# Designing a minibinder for a Cys-tRNA deacylase

How can a small helical protein grip a surface where oily side chains lie among charged ones? That is the problem posed by this site on the Cys-tRNA(Pro)/Cys-tRNA(Cys) deacylase from Chloroflexota, where leucines and a phenylalanine sit beside several acidic residues and an arginine. All structures and binding outcomes here are computed, and none comes from a measurement.

Target sequence: MKITKTLAMRVLEGHGIPYEPVSYEVKEHLSAAEVAAVLGFPAEQTFKTLVVLPDRPAARPILALVPGDSQLDLKKLAAAAGEKKVQMAPQRDAERLTGLQKGGISPLALLDRGWPVVIDETVLLFDRIEISAGKVGAGVLVPVEPLLGLLRATAADIVGA

Starting binder, 63 residues: MNEELERTEKRVLAAFEEVFPGDEEKKRAFEADLEAARAKDPAGWRKALVDMGRYLFREKRAQ

The predicted pose of the binder on its target:
Amino acid sequence: MKITKTLAMRVLEGHGIPYEPVSYEVKEHLSAAEVAAVLGFPAEQTFKTLVVLPDRPAARPILALVPGDSQLDLKKLAAAAGEKKVQMAPQRDAERLTGLQKGGISPLALLDRGWPVVIDETVLLFDRIEISAGKVGAGVLVPVEPLLGLLRATAADIVGA
Amino acid sequence: MNEELERTEKRVLAAFEEVFPGDEEKKRAFEADLEAARAKDPAGWRKALVDMGRYLFREKRAQ
Repeated sequence: MKITKTLAMRVLEGHGIPYEPVSYEVKEHLSAAEVAAVLGFPAEQTFKTLVVLPDRPAARPILALVPGDSQLDLKKLAAAAGEKKVQMAPQRDAERLTGLQKGGISPLALLDRGWPVVIDETVLLFDRIEISAGKVGAGVLVPVEPLLGLLRATAADIVGA
Repeated sequence: MNEELERTEKRVLAAFEEVFPGDEEKKRAFEADLEAARAKDPAGWRKALVDMGRYLFREKRAQ
């Protein structure tokens, strides 16, 4: 399977961040846990990107990154982001706002939007994590420290019990 | 990938020391739990480390 260079990969290269491209066959959308299984990576080390909308007018979307085997806790996210209340963007709205497909939403492809990024604190336990490369079927295994710096990400406890 | 797993283990142990500084009794118990988890399910060892690390992050905040 050939790996076509995506915007996310170009962003990493432009910032001098080494990464390992990965790909998987796409017959239908896979959950982050299913992607991890196909790639042979641990689901706890594969992070999905969720689009979250604050309940205040004209607020920017929030990009929440959580492990593939975890569920986002909206109350914890709201607290970490300094919002009173947030809700998951419906899939149609997430795709419209990002210009990306479900399963292909990457914070790297959205870097120029300047949207706040919050990532689950377990990211701090790893050298590298896998995230979408901005296209369904494409991912990047990327070093955590430069990634968090690039994204200006806040690491916080944002997953449910 | 064994080197990355060792680094994750070191991060978990560092988190433990931050939460329970100098508590040798808890440290021995924690290390025994880690060893038992490794011996019981080597394939699932990484998940056990992550679960322990998450516990420690949460415990630190409860202080």

The binder meets the target through helices 1 and 3. Each candidate is made from the reference, the best design so far, and compared with it. Changes are always in the binder.

## Candidate 1

Problem: What follows from changing arginine 54 to lysine in helix 3?

Solution: The candidate is predicted to bind far more weakly. Arg54 forms a salt bridge with target Asp120 and rests against Thr122 and Val159. Lysine keeps only Thr122, the pose shifts, and binder Thr8 loses its hydrogen bond to target Leu125. Positive charge alone seems insufficient without arginine's reach and broad guanidinium group.

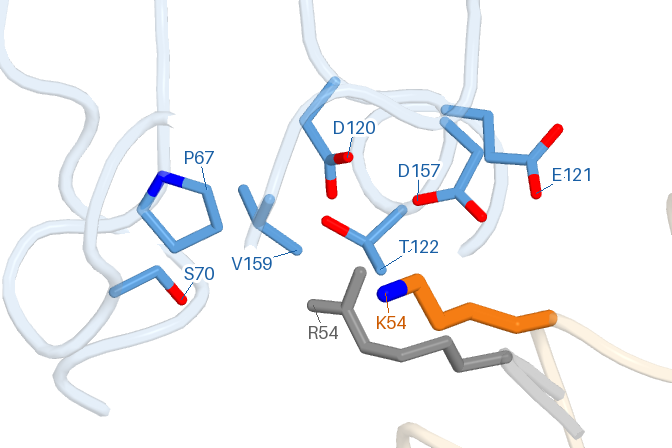
Arginine 54 to lysine, with the old side chain gray, the new one orange, and target residues including Asp120, Thr122 and Val159 blue. In every panel, a dashed line is a polar contact in that particular model; the description keeps to bonds found in a majority of the models.

## Candidate 2

Problem: How does arginine 54 to glutamate fare?

Solution: Computed binding goes down sharply, and no reliable pose emerges. A negative side chain replaces the partner of target Asp120, probably turning attraction into repulsion.

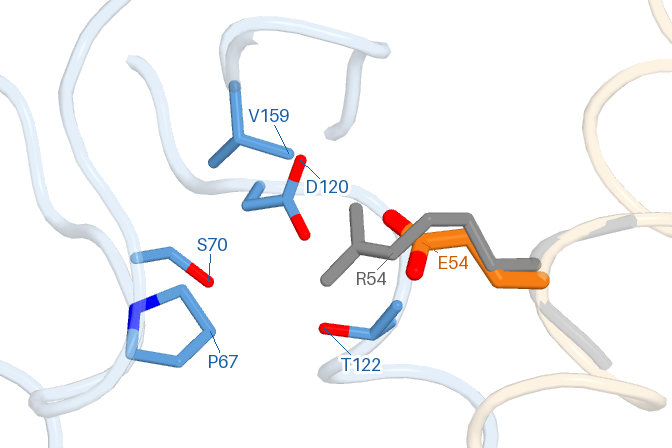
Arginine 54 to glutamate, overlaid on the reference pose near target Asp120, Thr122 and Val159.

## Candidate 3

Problem: What is the effect of lysine 60 to tyrosine in helix 3?

Solution: Predicted binding is about the same. Neither side chain touches the target consistently, so the ring apparently has nothing to grip. The reference keeps Lys60.

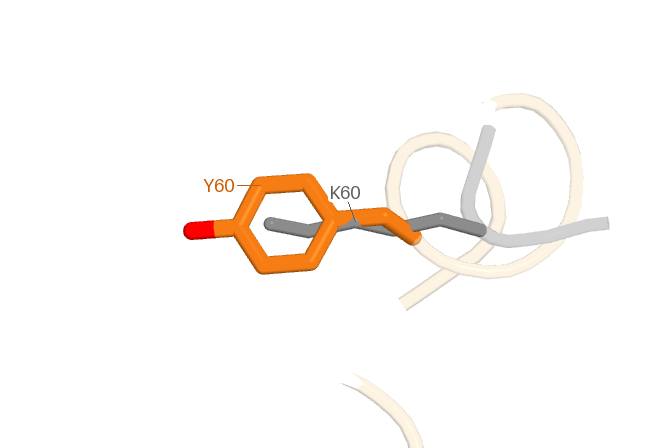
Lysine 60 to tyrosine, with no target residue close enough to draw.

## Candidate 4

Problem: What does phenylalanine 57 to tyrosine do in helix 3?

Solution: It underperforms badly in silico. Phe57 lies against target Glu121 and Leu125, whereas the tyrosine version has no dependable placement. The added hydroxyl may crowd this spot or be buried without a hydrogen-bond partner.

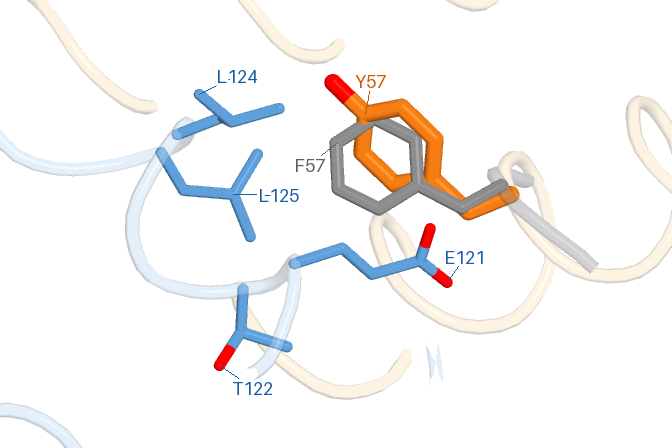
Phenylalanine 57 to tyrosine, overlaid on the reference pose beside target Glu121, Leu124 and Leu125.

## Candidate 5

Problem: In helix 1, how does arginine 11 to histidine compare?

Solution: Much weaker binding is predicted, with the pose left uncertain. Arg11 bridges to target Asp127, lies against Leu125 and hydrogen-bonds to that leucine's backbone. Histidine, shorter and mostly neutral, probably cannot combine these roles.

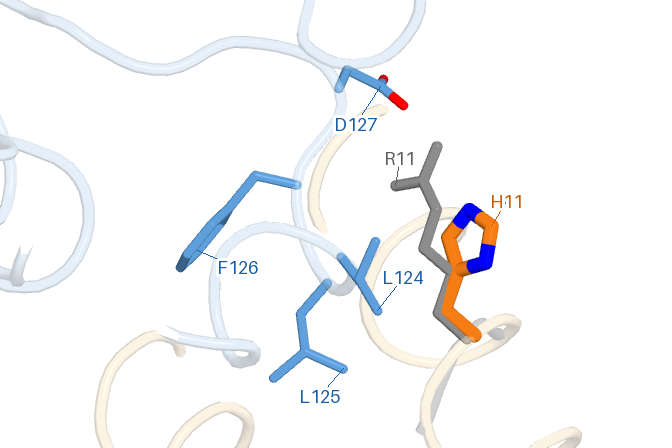
Arginine 11 to histidine, overlaid on the reference pose near target Leu125 and Asp127.

## Candidate 6

Problem: What happens with alanine 15 to leucine in helix 1?

Solution: This candidate is predicted to bind more tightly and becomes the reference. Neither residue makes steady target contact, but binder Phe57 now also reaches target Leu124, and binder Glu4 no longer sits close to the like-charged target Asp127. Leucine may act indirectly, adjusting how the binder's helices fit together.

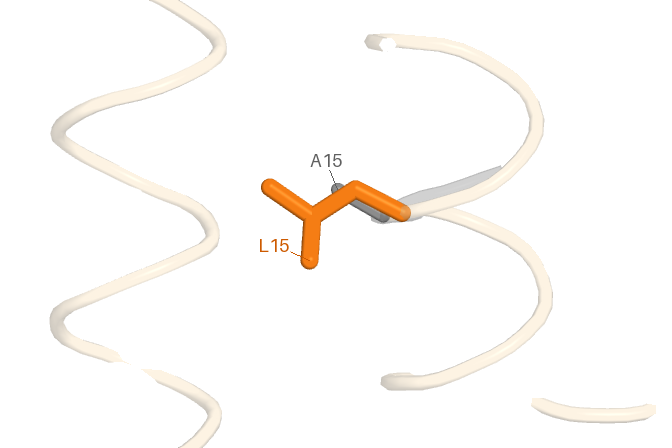
Alanine 15 to leucine, with no target residue within drawing range.

## Candidate 7

Problem: What results from pairing lysine 47 to alanine with phenylalanine 57 to tyrosine, both in helix 3?

Solution: Computed binding falls steeply, and no trustworthy pose remains. In the reference, Lys47 only grazes target Glu44, while Phe57 nestles against Glu121, Leu124 and Leu125. Tyrosine alone causes a large drop in candidate 4, so it may suffice here; the alanine's effect cannot be separated.

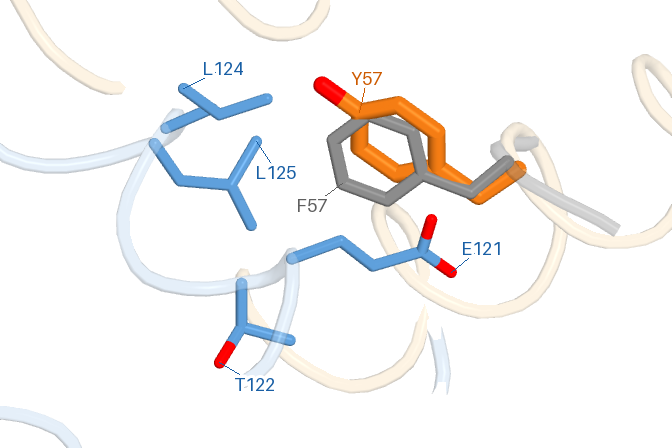
Phenylalanine 57 to tyrosine, overlaid on the reference pose by target Glu121, Thr122, Leu124 and Leu125.

## Candidate 8

Problem: How does the design respond to glycine 53 to lysine in helix 3?

Solution: It is predicted to bind much more weakly. Gly53 just brushes target Leu125, and with lysine the complex has no convincing arrangement. Glycine's lack of a side chain probably permits a close approach that a long, charged one obstructs.

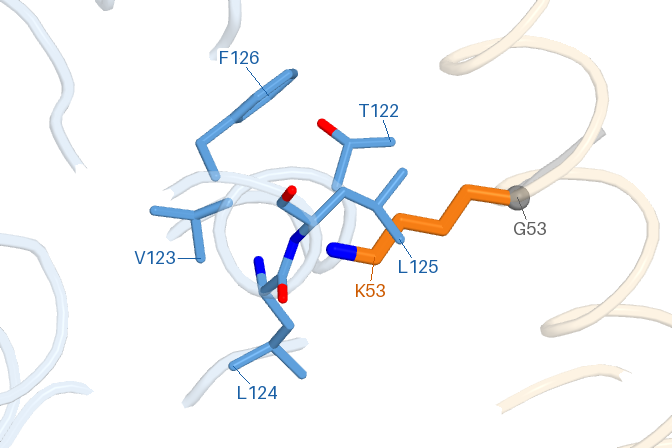
Glycine 53 to lysine, overlaid on the reference pose alongside target Thr122, Leu125 and Phe126.

## Candidate 9

Problem: Where does arginine 54 to glutamine leave the design?

Solution: Computed binding goes down. Glutamine retains contact with target Thr122 but loses Val159 and the Asp120 salt bridge. Elsewhere, binder Lys47 gains a salt bridge to target Asp69, and binder Arg11 a hydrogen bond to the backbone of target Leu125. These may explain why the loss is milder than with lysine.

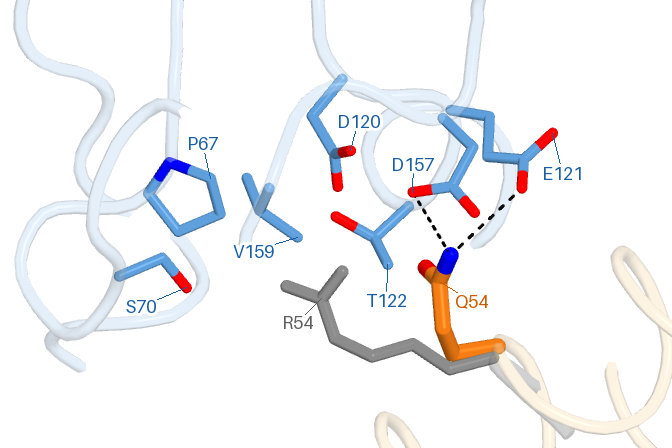
Arginine 54 to glutamine, near target Asp120, Thr122 and Val159.

## Candidate 10

Problem: What about arginine 54 to asparagine?

Solution: The candidate underperforms by a wide margin in silico. Asparagine merely skims target Glu121 and Thr122, with no bridge to Asp120. Neutral and shorter than glutamine, it seems to supply neither arginine's charge nor its packing.

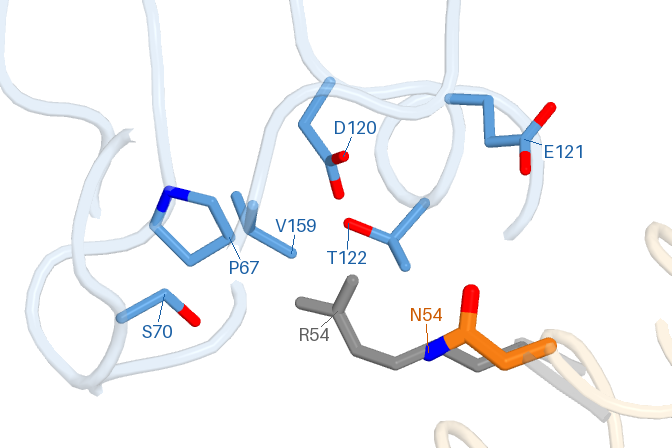
Arginine 54 to asparagine, near target Asp120, Glu121 and Thr122.

## Candidate 11

Problem: What comes of valine 12 to alanine in helix 1?

Solution: It outperforms the reference in silico and replaces it. Val12 has only glancing contact with target Leu125, and alanine makes no steady contact, so the contacts do not explain the gain. Alanine's stronger preference for helices is one possibility.

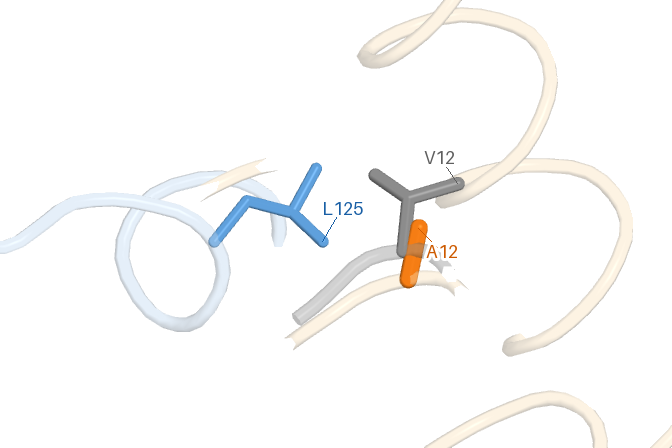
Valine 12 to alanine, beside target Leu125.

## Candidate 12

Problem: What is the result of alanine 32 to arginine in helix 2?

Solution: Computed binding is essentially unchanged. Neither residue engages the target steadily, so the added charge apparently finds no partner there. Ala32 stays.

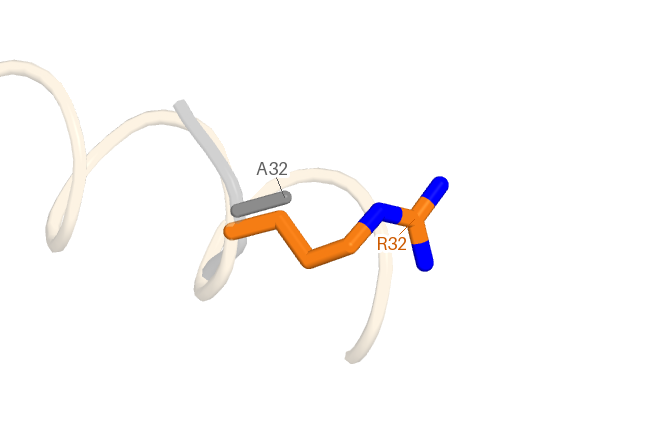
Alanine 32 to arginine, with no target residue near enough to show.

## Candidate 13

Problem: How do lysine 10 to glutamate in helix 1 and proline 42 to aspartate in helix 3 perform together?

Solution: Computed binding goes up, and both changes enter the reference. Neither position has steady target contact before or after. However, binder Glu4 gains packing against target Arg128, and binder Arg11 gains a hydrogen bond to the backbone of target Leu125. Helix 1 may be seated better, though neither change can be credited alone.

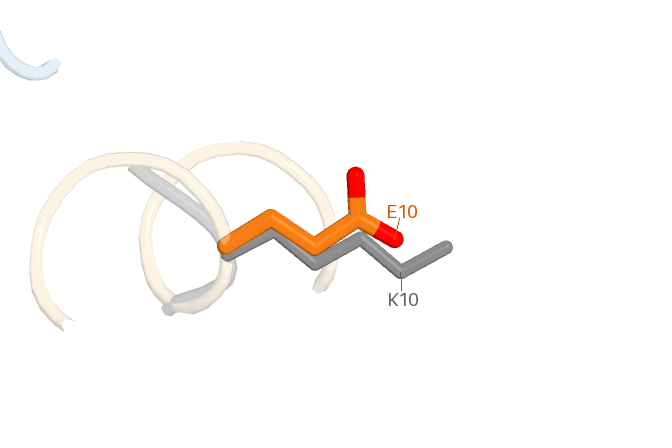
Lysine 10 to glutamate, with no target residue close enough to appear.

## Candidate 14

Problem: What happens when threonine 8 to phenylalanine in helix 1 accompanies phenylalanine 57 to tryptophan in helix 3?

Solution: The pair is predicted to bind far more weakly. Phe8 spreads across target Gln45, Leu125, Phe126 and Asp127 but lacks threonine's hydrogen bond to the Leu125 backbone. Trp57 keeps target Glu121 and Leu124 while trading Leu125 for Thr122. Binder Glu4 loses its hold on target Arg128, and binder Arg11 its packing against target Asp127. The added bulk may displace helix 1, but the blame cannot be divided between the changes.

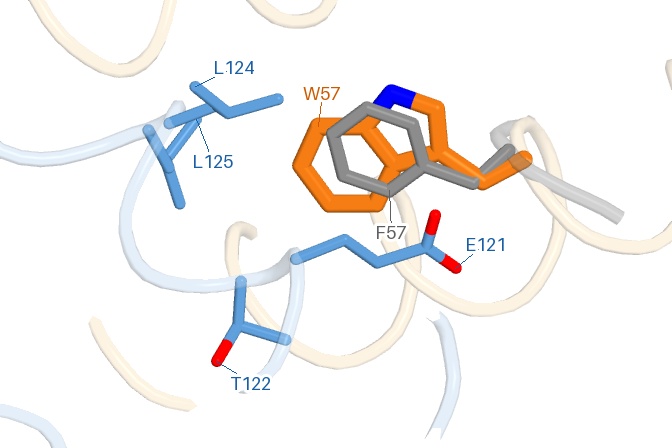
Phenylalanine 57 to tryptophan, among target Glu121, Thr122, Leu124 and Leu125.

## Candidate 15

Problem: How does threonine 8 to lysine fare?

Solution: A large drop in binding is predicted. Lysine touches target Phe126 but gives up threonine's packing and hydrogen bond with Leu125. Binder Glu4 again loses target Arg128, and binder Arg7 stops resting against target Asp127. A new hydrogen bond from binder Arg58 to the backbone of target Val159 does not compensate. This spot appears to suit a compact hydroxyl-bearing residue.

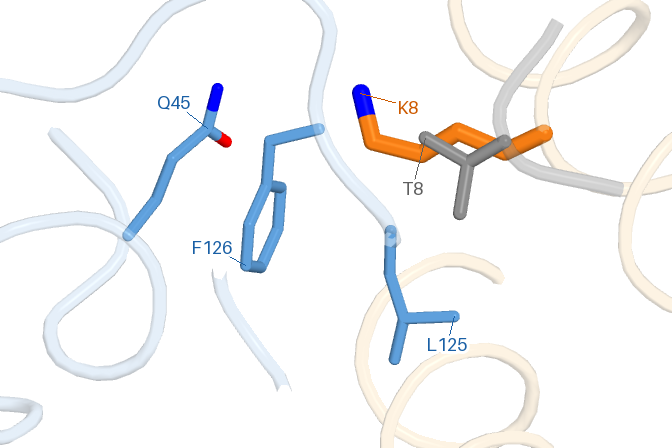
Threonine 8 to lysine, near target Gln45, Leu125 and Phe126.

## Candidate 16

Problem: What does glutamate 4 to lysine do in helix 1?

Solution: In silico it underperforms heavily, yielding no credible pose. Glu4 lies against target Arg128 and forms a salt bridge with it, although it is also near the like-charged Asp127. Lysine could in principle suit Asp127, but the Arg128 pairing seems to matter more.

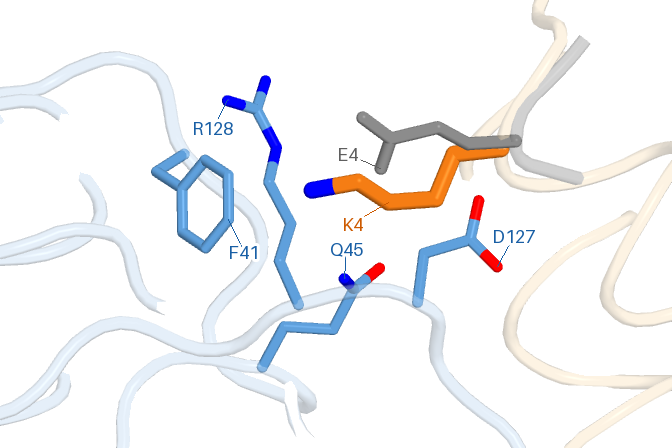
Glutamate 4 to lysine, overlaid on the reference pose near target Asp127 and Arg128.

## The resulting design

The best design is candidate 13, which carries lysine 10 to glutamate, valine 12 to alanine, alanine 15 to leucine and proline 42 to aspartate. It is predicted to bind far more tightly than the starting binder, with a confidently modelled interface.

Final sequence: MNEELERTEERALALFEEVFPGDEEKKRAFEADLEAARAKDDAGWRKALVDMGRYLFREKRAQ

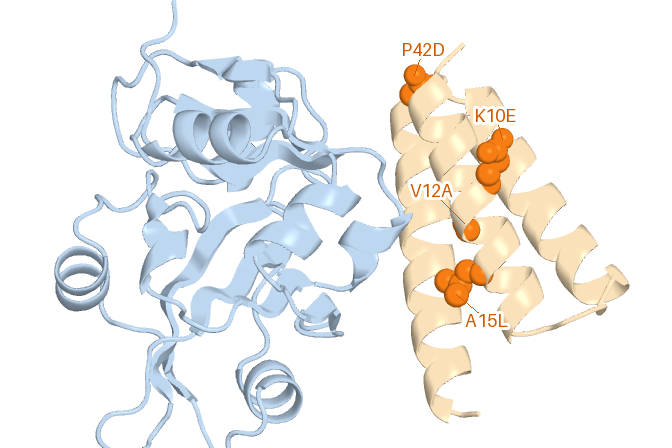
The final complex, with the target pale blue, the binder pale orange, and side chains that differ from the start as orange spheres.

## What this target wants from a binder

The predictions favor a nonpolar center flanked by matched charges. On binder helix 1, that means an acidic residue at 4 for target Arg128, arginine at 11 for Asp127, and threonine at 8 to hydrogen-bond with the Leu125 backbone. On helix 3, they favor phenylalanine at 57 against target Leu124 and Leu125, glycine at 53, and arginine at 54 for Asp120.

Other binder residues support the modelled interface but are untested: Arg7 pairs with target Asp127, Arg61 pairs with Glu121 and Asp157, Arg46 meets Pro42, Glu44 and Gln45, and Val50 rests against Glu44 and Phe126.

The predictions argue against reversing the charge at binder position 4, shortening the arginines at 11 and 54, putting lysine at 8 or 53, or adding a hydroxyl at 57. Every predicted gain comes from positions with little or no target contact, so the results favor preserving the contact residues and tuning the helices that hold them.